# Shaping a two-helix minibinder for a DUF937 protein

A lone arginine stood at one edge of the site, beside a helical surface rich in leucine, valine and alanine. The target was a bacterial DUF937 domain-containing protein, and the binder a 68-residue pair of helices. All structures and outcomes here were computed, and no affinity was measured.

Target: MQQYTGAAAAPAQSNVQDDFDQVAQSAPPSELADGLAAAFRSDKTPDFGQMAAQLFSNSSGQERAGILNTLINVAGPMILSQVLSRRTGPNAGGGLSSLIDMLTSGQQTRITPEQAEQIPAEAVQEIAAQAEKKDPSVIDQVSNFYAEHPTLVKTLGAAALSIALSKIAQRQQGS

Starting binder: DESRKERLRRLLREFEKLAEKYKELFEKLFEEIDEDDEEEYEEIERAFAWFLFIFEIIYEILRSLLQQ

Structure prediction before any mutation:
């Protein structure tokens, strides 16, 4: 009889998802943005750069471009060019090499979704940190952008909880 | 108004209780995970970081609403 182990794991995961949905449904977008900004600034969570990179990694190409363009609007497209040059070095692919050249020359100042898909998360982490250093209000700008896309937060949270519950259930069965 | 605040307080307590339970689950996972499986370790570490971030967002929203 293994029903109790499975039932206990399932209700816990369902309750967390329901709680996320309830908060999102009850909070106006401005409250969601303010909560996001507070979390980015909290000393209880990882740095803004790290969390912005995680948002980027879990985003569509369209959303990646949106986040990245928000960051470079503050930090400047030259910072992106410099970061990409350092991190990709001689192994840069043709598309990324061309982007670096156009950013450096000033011929391009905005990133397309296709270009954003080629940019590594580690570059985003560095650019976000530099943008924050230059103008801390970039946190509010990213938070406002993300408030229009709450599905990413819900999806990542559900995935994290599923992993934890699956591992716990696996170990209880192995006992 | 007082009924709404009581519902928010209850929700905050449930979130705090749930957060502590999942924090304990993540801590157990880190203790039991095979460190030689770097891919799995990094995946759970990222999930934990994201969980802390999501919890803090919800916590800040609920506290703000309760203080109004």
């Amino acid at each position: 009889m293994q029903q109790y182990t499975g039932a206990a794991a399932a209700p816990a995961q369902s309750n967390v998802q329901d709680d996320f949905d309830q908060v999102a449904q009850s909070a106006p977008p401005s409250e969601l943005a303010d909560g996001l900004a507070a979390a980015f600034r909290s000393d209880k969570t990882p740095d803004f750069g790290q969390m912005a990179a995680q948002l980027f990694s879990n985003s569509s190409g369209q959303e990646r471009a949106g986040i990245l363009n928000t960051l470079i609007n503050v930090a400047g497209p030259m910072i992106l060019s410099q970061v990409l040059s350092r991190r990709t070095g001689p192994n840069a692919g043709g598309g990324l090499s061309s982007l670096i050249d156009m950013l450096t020359s000033g011929q391009q100042t905005r990133i397309t979704p296709e270009q954003a898909e080629q940019i590594p998360a580690e570059a985003v982490q560095e650019i976000a940190a530099q943008a924050e250093k230059k103008d801390p209000s970039v946190i509010d700008q990213v938070s406002n952008f993300y408030a229009e896309h709450p599905t990413l937060v819900k999806t990542l949270g559900a995935a994290a909880l599923s992993i934890a519950l699956s591992k716990i259930a696996q170990r209880q069965q192995g006992s | 108004d007082e009924s709404r605040k009581e519902r928010l307080r209850r929700l905050l307590r449930e979130f705090e209780k749930l957060a502590e339970k999942y924090k304990e689950l993540f801590e157990k996972l880190f203790e039991e995970i095979d460190e030689d499986d770097e891919e799995e370790y990094e995946e759970i570490e990222r999930a934990f970081a994201w969980f802390l971030f999501i919890f803090e967002i919800i916590y800040e929203i609920l506290r703000s609403l309760l203080q109004q």

Each variant was made from, and compared with, the parent sequence, meaning the best design so far. Mutated residues belong to the binder, and the residues they touch belong to the target.

## Side chains along both helices

F15W enlarged a helix 1 phenylalanine that only grazed the target's Phe20. Relative to the parent sequence, it was predicted to bind worse and was dropped. Trp15 reached Val16 instead, but its larger ring may have fitted this spot poorly.

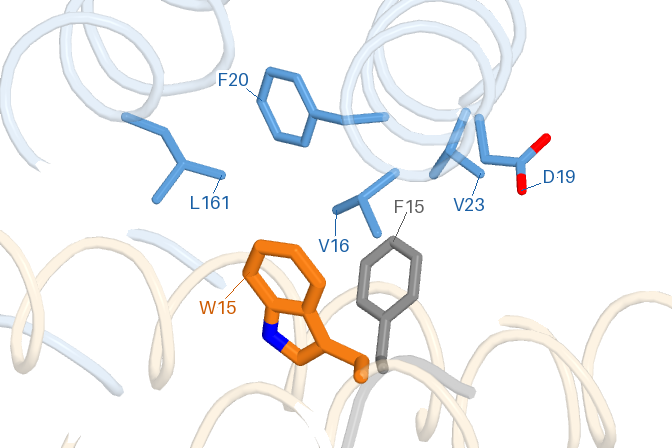
F15W near the target's Val16, Asp19 and Phe20, with the old side chain in gray, the new one in orange and target residues in blue. Each close-up shows one of several predicted models, with close polar atoms joined by dashes; only those that persist from model to model count as bonds in the text.

K28G+E56V replaced Lys28, which had no lasting contact, and Glu56, which touched Ala39 and Thr45 and hydrogen-bonded to Ser42. The pair made for a worse predicted binder and was set aside. Gly28 made no contact, while Val56 kept only Ala39 and Ser42, without the hydrogen bond. Both residues form helices less readily than those they replaced, which may have contributed.

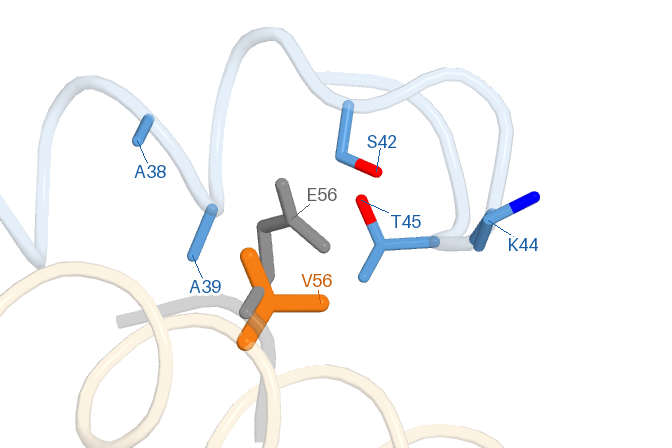
E56V beside the target's Ala39, Ser42 and Thr45.

E32D+A47G+I57P altered Glu32, salt-bridged to Arg171; Ala47, resting on Ala160; and Ile57, lying against Leu36 and Ala39. Its predicted binding was judged far worse, so the parent stayed. The variant could not be placed reliably on the target. A proline breaking helix 2 was a likely cause, though not an isolated one.

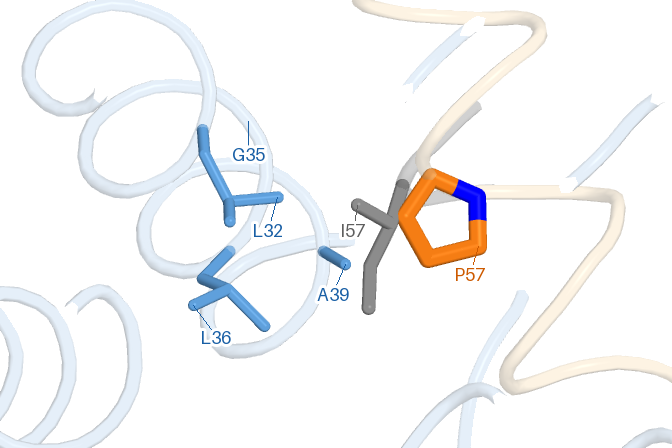
I57P laid onto the earlier design's pose, near the target's Leu32, Leu36 and Ala39.

## The middle of helix 2

L18D+W50A+F51M changed Leu18, which touched Val16; Trp50, which spanned the target's Met51, Gln54, Leu55 and Leu156; and Phe51, which met Leu161. The set was expected to strengthen the complex and became the parent sequence. Asp18 hydrogen-bonded to Asn15, despite lying near the like-charged Asp19. Ala50 kept only Leu156, and the binder's Met51 lay on Ala160. Less bulk may have let the helices settle better, but no single mutation could be credited.

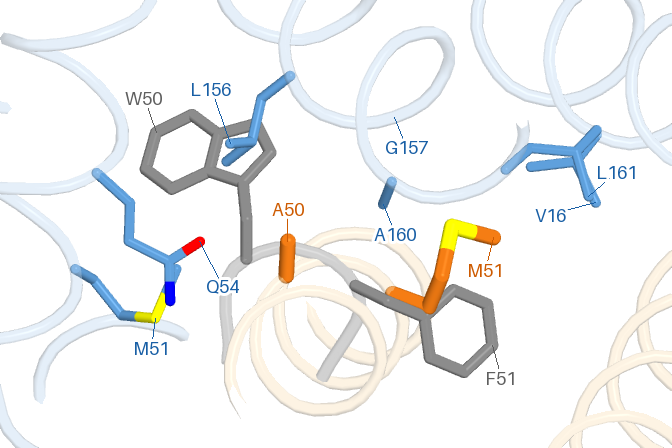
W50A+F51M facing the target's Met51, Gln54, Leu156, Ala160 and Leu161.

I58M modified a residue lying against Asp19 and Phe20. Modelled affinity held about steady, and the parent was retained. Met58 touched the same partners, suggesting that either hydrophobic chain served.

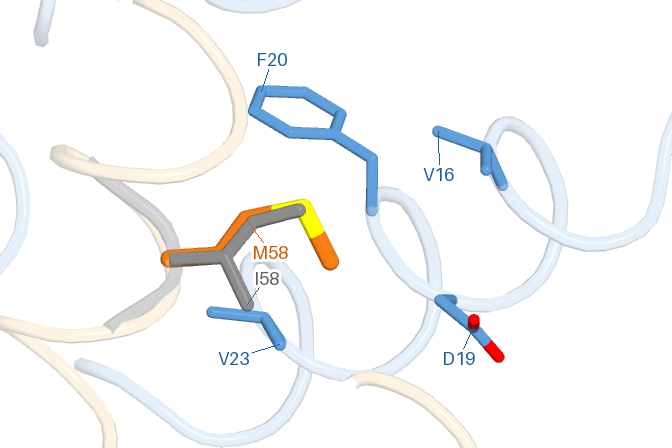
I58M beside the target's Asp19 and Phe20.

A49G removed a methyl group that rested on the target's Pro46. Relative to the parent sequence, the variant was predicted to bind better, and it was carried forward. Gly49 only brushed Pro46 and the target's Met51, and the binder's Glu56 lost its hydrogen bond to Ser42. These contacts did not explain the gain, though glycine may have eased a tight approach.

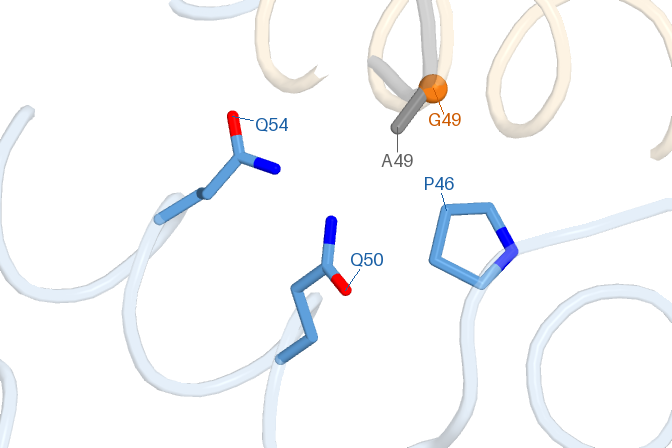
A49G near the target's Pro46, Gln50 and Gln54.

Y22E+F53H+I61L replaced Tyr22, on Ala12, Val16 and Leu161; Phe53, among the target's Leu36, Ala39, Phe40, Met51 and Leu55; and Ile61, on Val23 and Leu32. They made for a far worse predicted binder and were discarded. No dependable binding arrangement emerged. Putting charged or polar groups against two hydrophobic patches was a plausible cause.

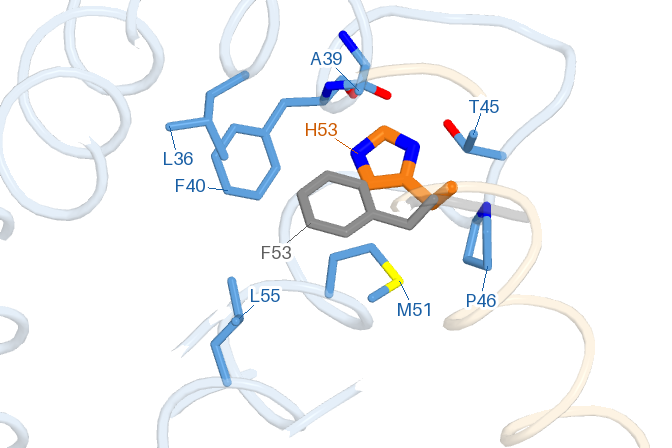
F53H laid onto the earlier design's pose, among the target's Leu36, Phe40, Met51 and Leu55.

I54F+S64I enlarged Ile54, which touched Val153, and Ser64, which hydrogen-bonded to Glu31. Its computed binding was judged better, and it became the parent sequence. Phe54 reached Gln17, Phe20, Val153 and Gly157, while Ile64 lay along Glu31 and Asp34. The ring probably filled space left open by the target's glycine, although the two mutations' contributions were not separated.

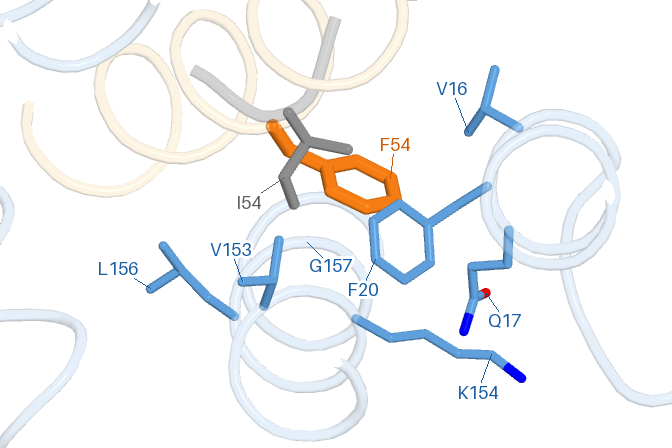
I54F among the target's Gln17, Phe20, Val153 and Gly157.

## The aromatic contacts

L11T+F54H+E56W changed Leu11, on Asp19 and Gln22; Phe54, in the pocket by Phe20; and Glu56, again hydrogen-bonded to Ser42. The set was expected to weaken the complex greatly and was dropped. Thr11 hydrogen-bonded to Gln22, and His54 to the backbone of Val16, but His54 lost Gln17 and Val153. Trp56 kept its predecessor's contacts and added Lys44. The new bonds perhaps could not repay the burial of a smaller, more polar ring.

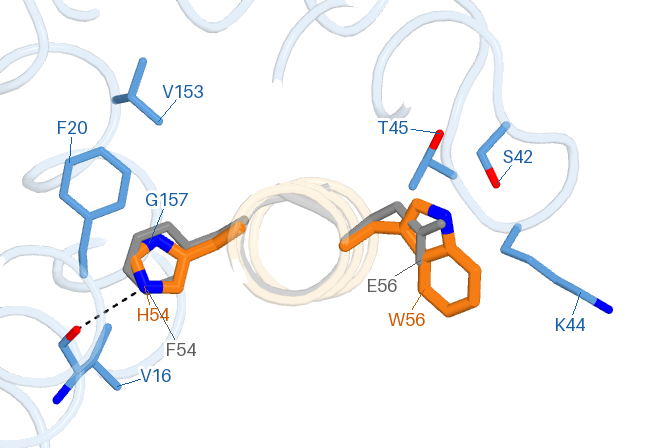
F54H+E56W with the target's Val16, Phe20, Ser42, Lys44 and Val153.

Y22V+F26K+L29K modified one face of helix 1, where Tyr22 touched Val16 and Leu161, Phe26 touched Ala164, and Leu29 touched Ala164, Lys167 and Ile168. Predicted affinity fell sharply, and the parent stayed. None of the replacements held a lasting contact. Valine was probably too short, and the lysines ill suited to a hydrophobic strip bordered by positive charge.

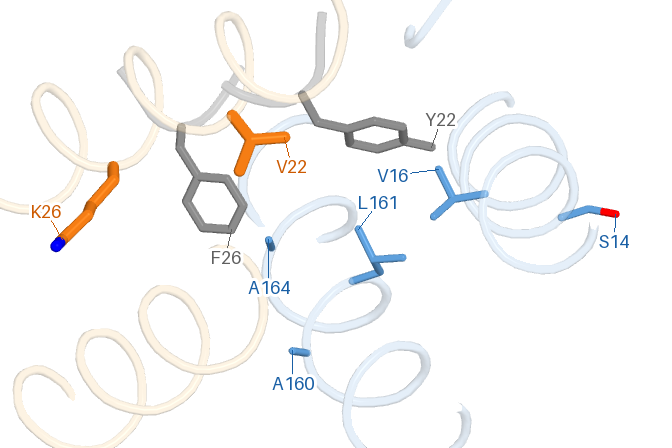
Y22V+F26K opposite the target's Val16, Leu161 and Ala164.

R46N+F54Y replaced Arg46, which had a backbone hydrogen bond with the target's Gln54, and the binder's Phe54, set between Phe20 and Val153. Predicted binding was about the same as the parent sequence's, so neither was kept. Asn46 preserved the bond. Tyr54 retained the ring's contacts, added Val16 and Lys154, and hydrogen-bonded to Gln17. The pocket seemed to accept a hydroxyl on a six-membered ring.

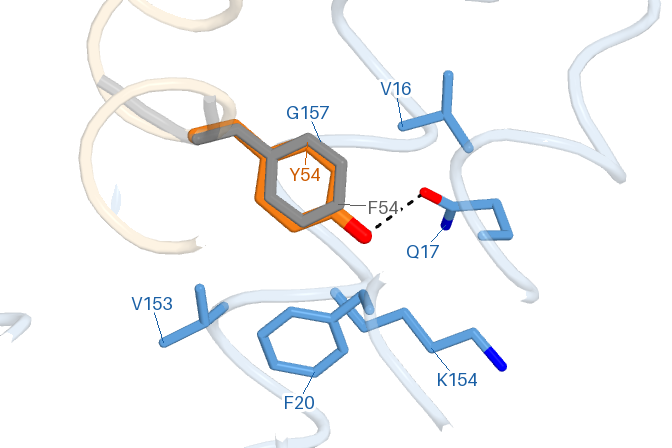
F54Y among the target's Gln17, Phe20, Val153 and Lys154.

## The flanks of the interface

E14R+E35P altered two glutamates without persistent target contacts. The pair made for an essentially unchanged predicted binder and was not adopted. Arg14 formed a salt bridge with Asp19, perhaps too exposed to water to add much. Pro35, in the binder's loop, stayed clear of the target.

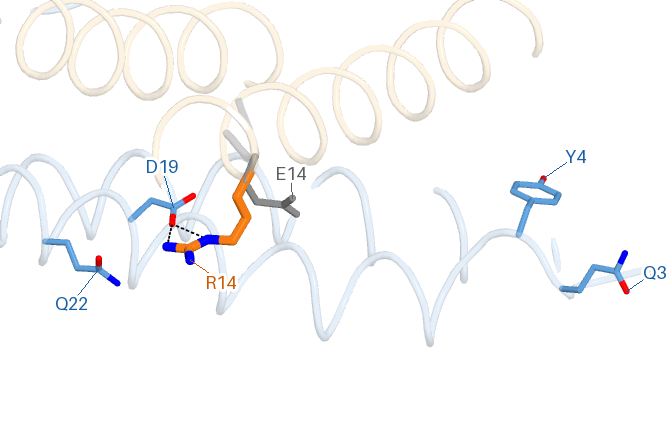
E14R near the target's Asp19 and Gln22.

F55Y+I61H changed Phe55, which touched Val16, and Ile61, which lay on Val23 and Leu32. Its modelled binding was judged far worse, and it was discarded. Tyr55 traded Val16 for a hydrogen bond to Asp19. His61 kept both neighbors and hydrogen-bonded to the backbone of Glu31. Stripping water from these polar groups may have cost more than their bonds returned.

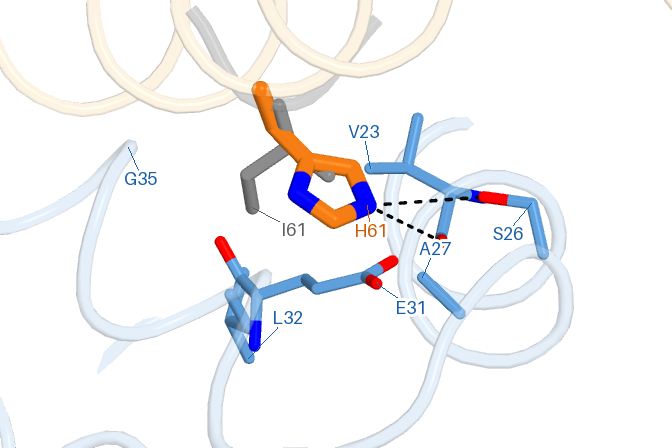
I61H beside the target's Val23, Glu31 and Leu32.

E14R+F15V+L65A replaced Glu14, which had no steady partner; Phe15, now on Asp19; and Leu65, on Ser26 and Ala27. The set was expected to leave the complex about as strong, and the parent remained. Arg14 again paired with Asp19, while Val15 barely reached Asp19 and Ala65 only skimmed Glu31. Bulk at those two positions seemed dispensable, unless the salt bridge offset its loss.

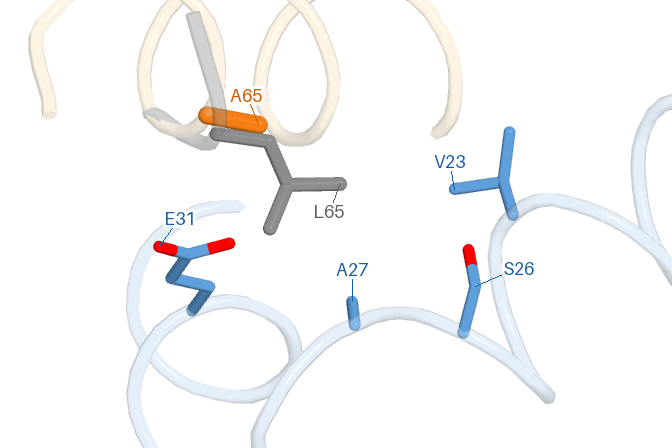
L65A near the target's Ser26, Ala27 and Glu31.

L25I+I57V+I58M modified Leu25, on Ile168; Ile57, on Leu36 and Ala39; and Ile58, on Phe20. Computed affinity stayed about level, and the variant was not taken forward. All three kept their partners, with Ile25 adding Ala164 and Val57 adding Val153. These patches apparently tolerated modest changes of hydrophobic shape.

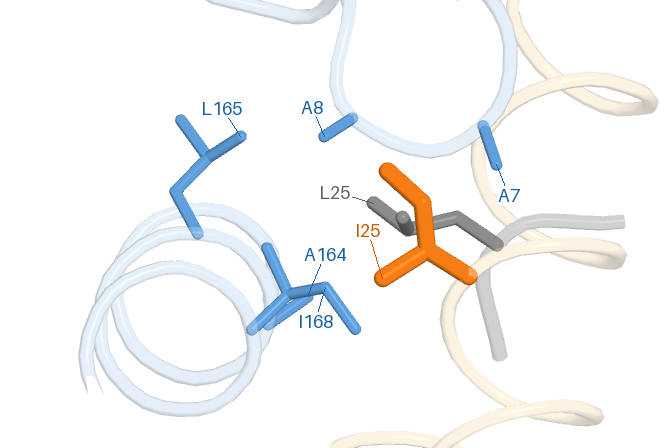
L25I beside the target's Ala164 and Ile168.

## The whole interface

The best design carried L18D+W50A+F51M, A49G and I54F+S64I. It was predicted to bind far better than the starting sequence, with a confidently modelled interface.

Final binder: DESRKERLRRLLREFEKDAEKYKELFEKLFEEIDEDDEEEYEEIERAFGAMLFFFEIIYEILRILLQQ

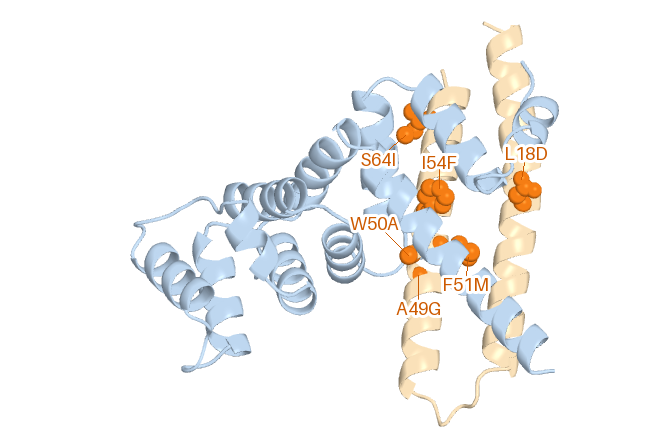
The final complex, with the target in pale blue, the binder in pale orange and side chains that differ from the start as orange spheres.

The predictions favored a hydrophobic core on the binder's helix 2. Phe53 sat by the target's Phe40 and Leu55, phenylalanine or tyrosine at 54 lay between Phe20 and Gly157, and aliphatic chains at 57, 58 and 61 covered Leu36, Phe20 and Leu32. Alongside these, they favored small residues at 49 and 50, methionine at 51 and isoleucine at 64, though only Gly49 was tested alone.

On helix 1, they favored large, mostly nonpolar side chains at 22, 26 and 29 against the target's Leu161, Ala164 and Ile168. At the edge, the binder's Glu40 and Glu43 met the target's Lys167, with Glu40 also pairing with Arg171.

The predictions disfavored tryptophan at 15 and, within combined mutations, proline inside helix 2, replacement of Glu56, and histidine or charged residues on the hydrophobic patches. An added hydrogen bond or salt bridge was no dependable route to better predicted binding.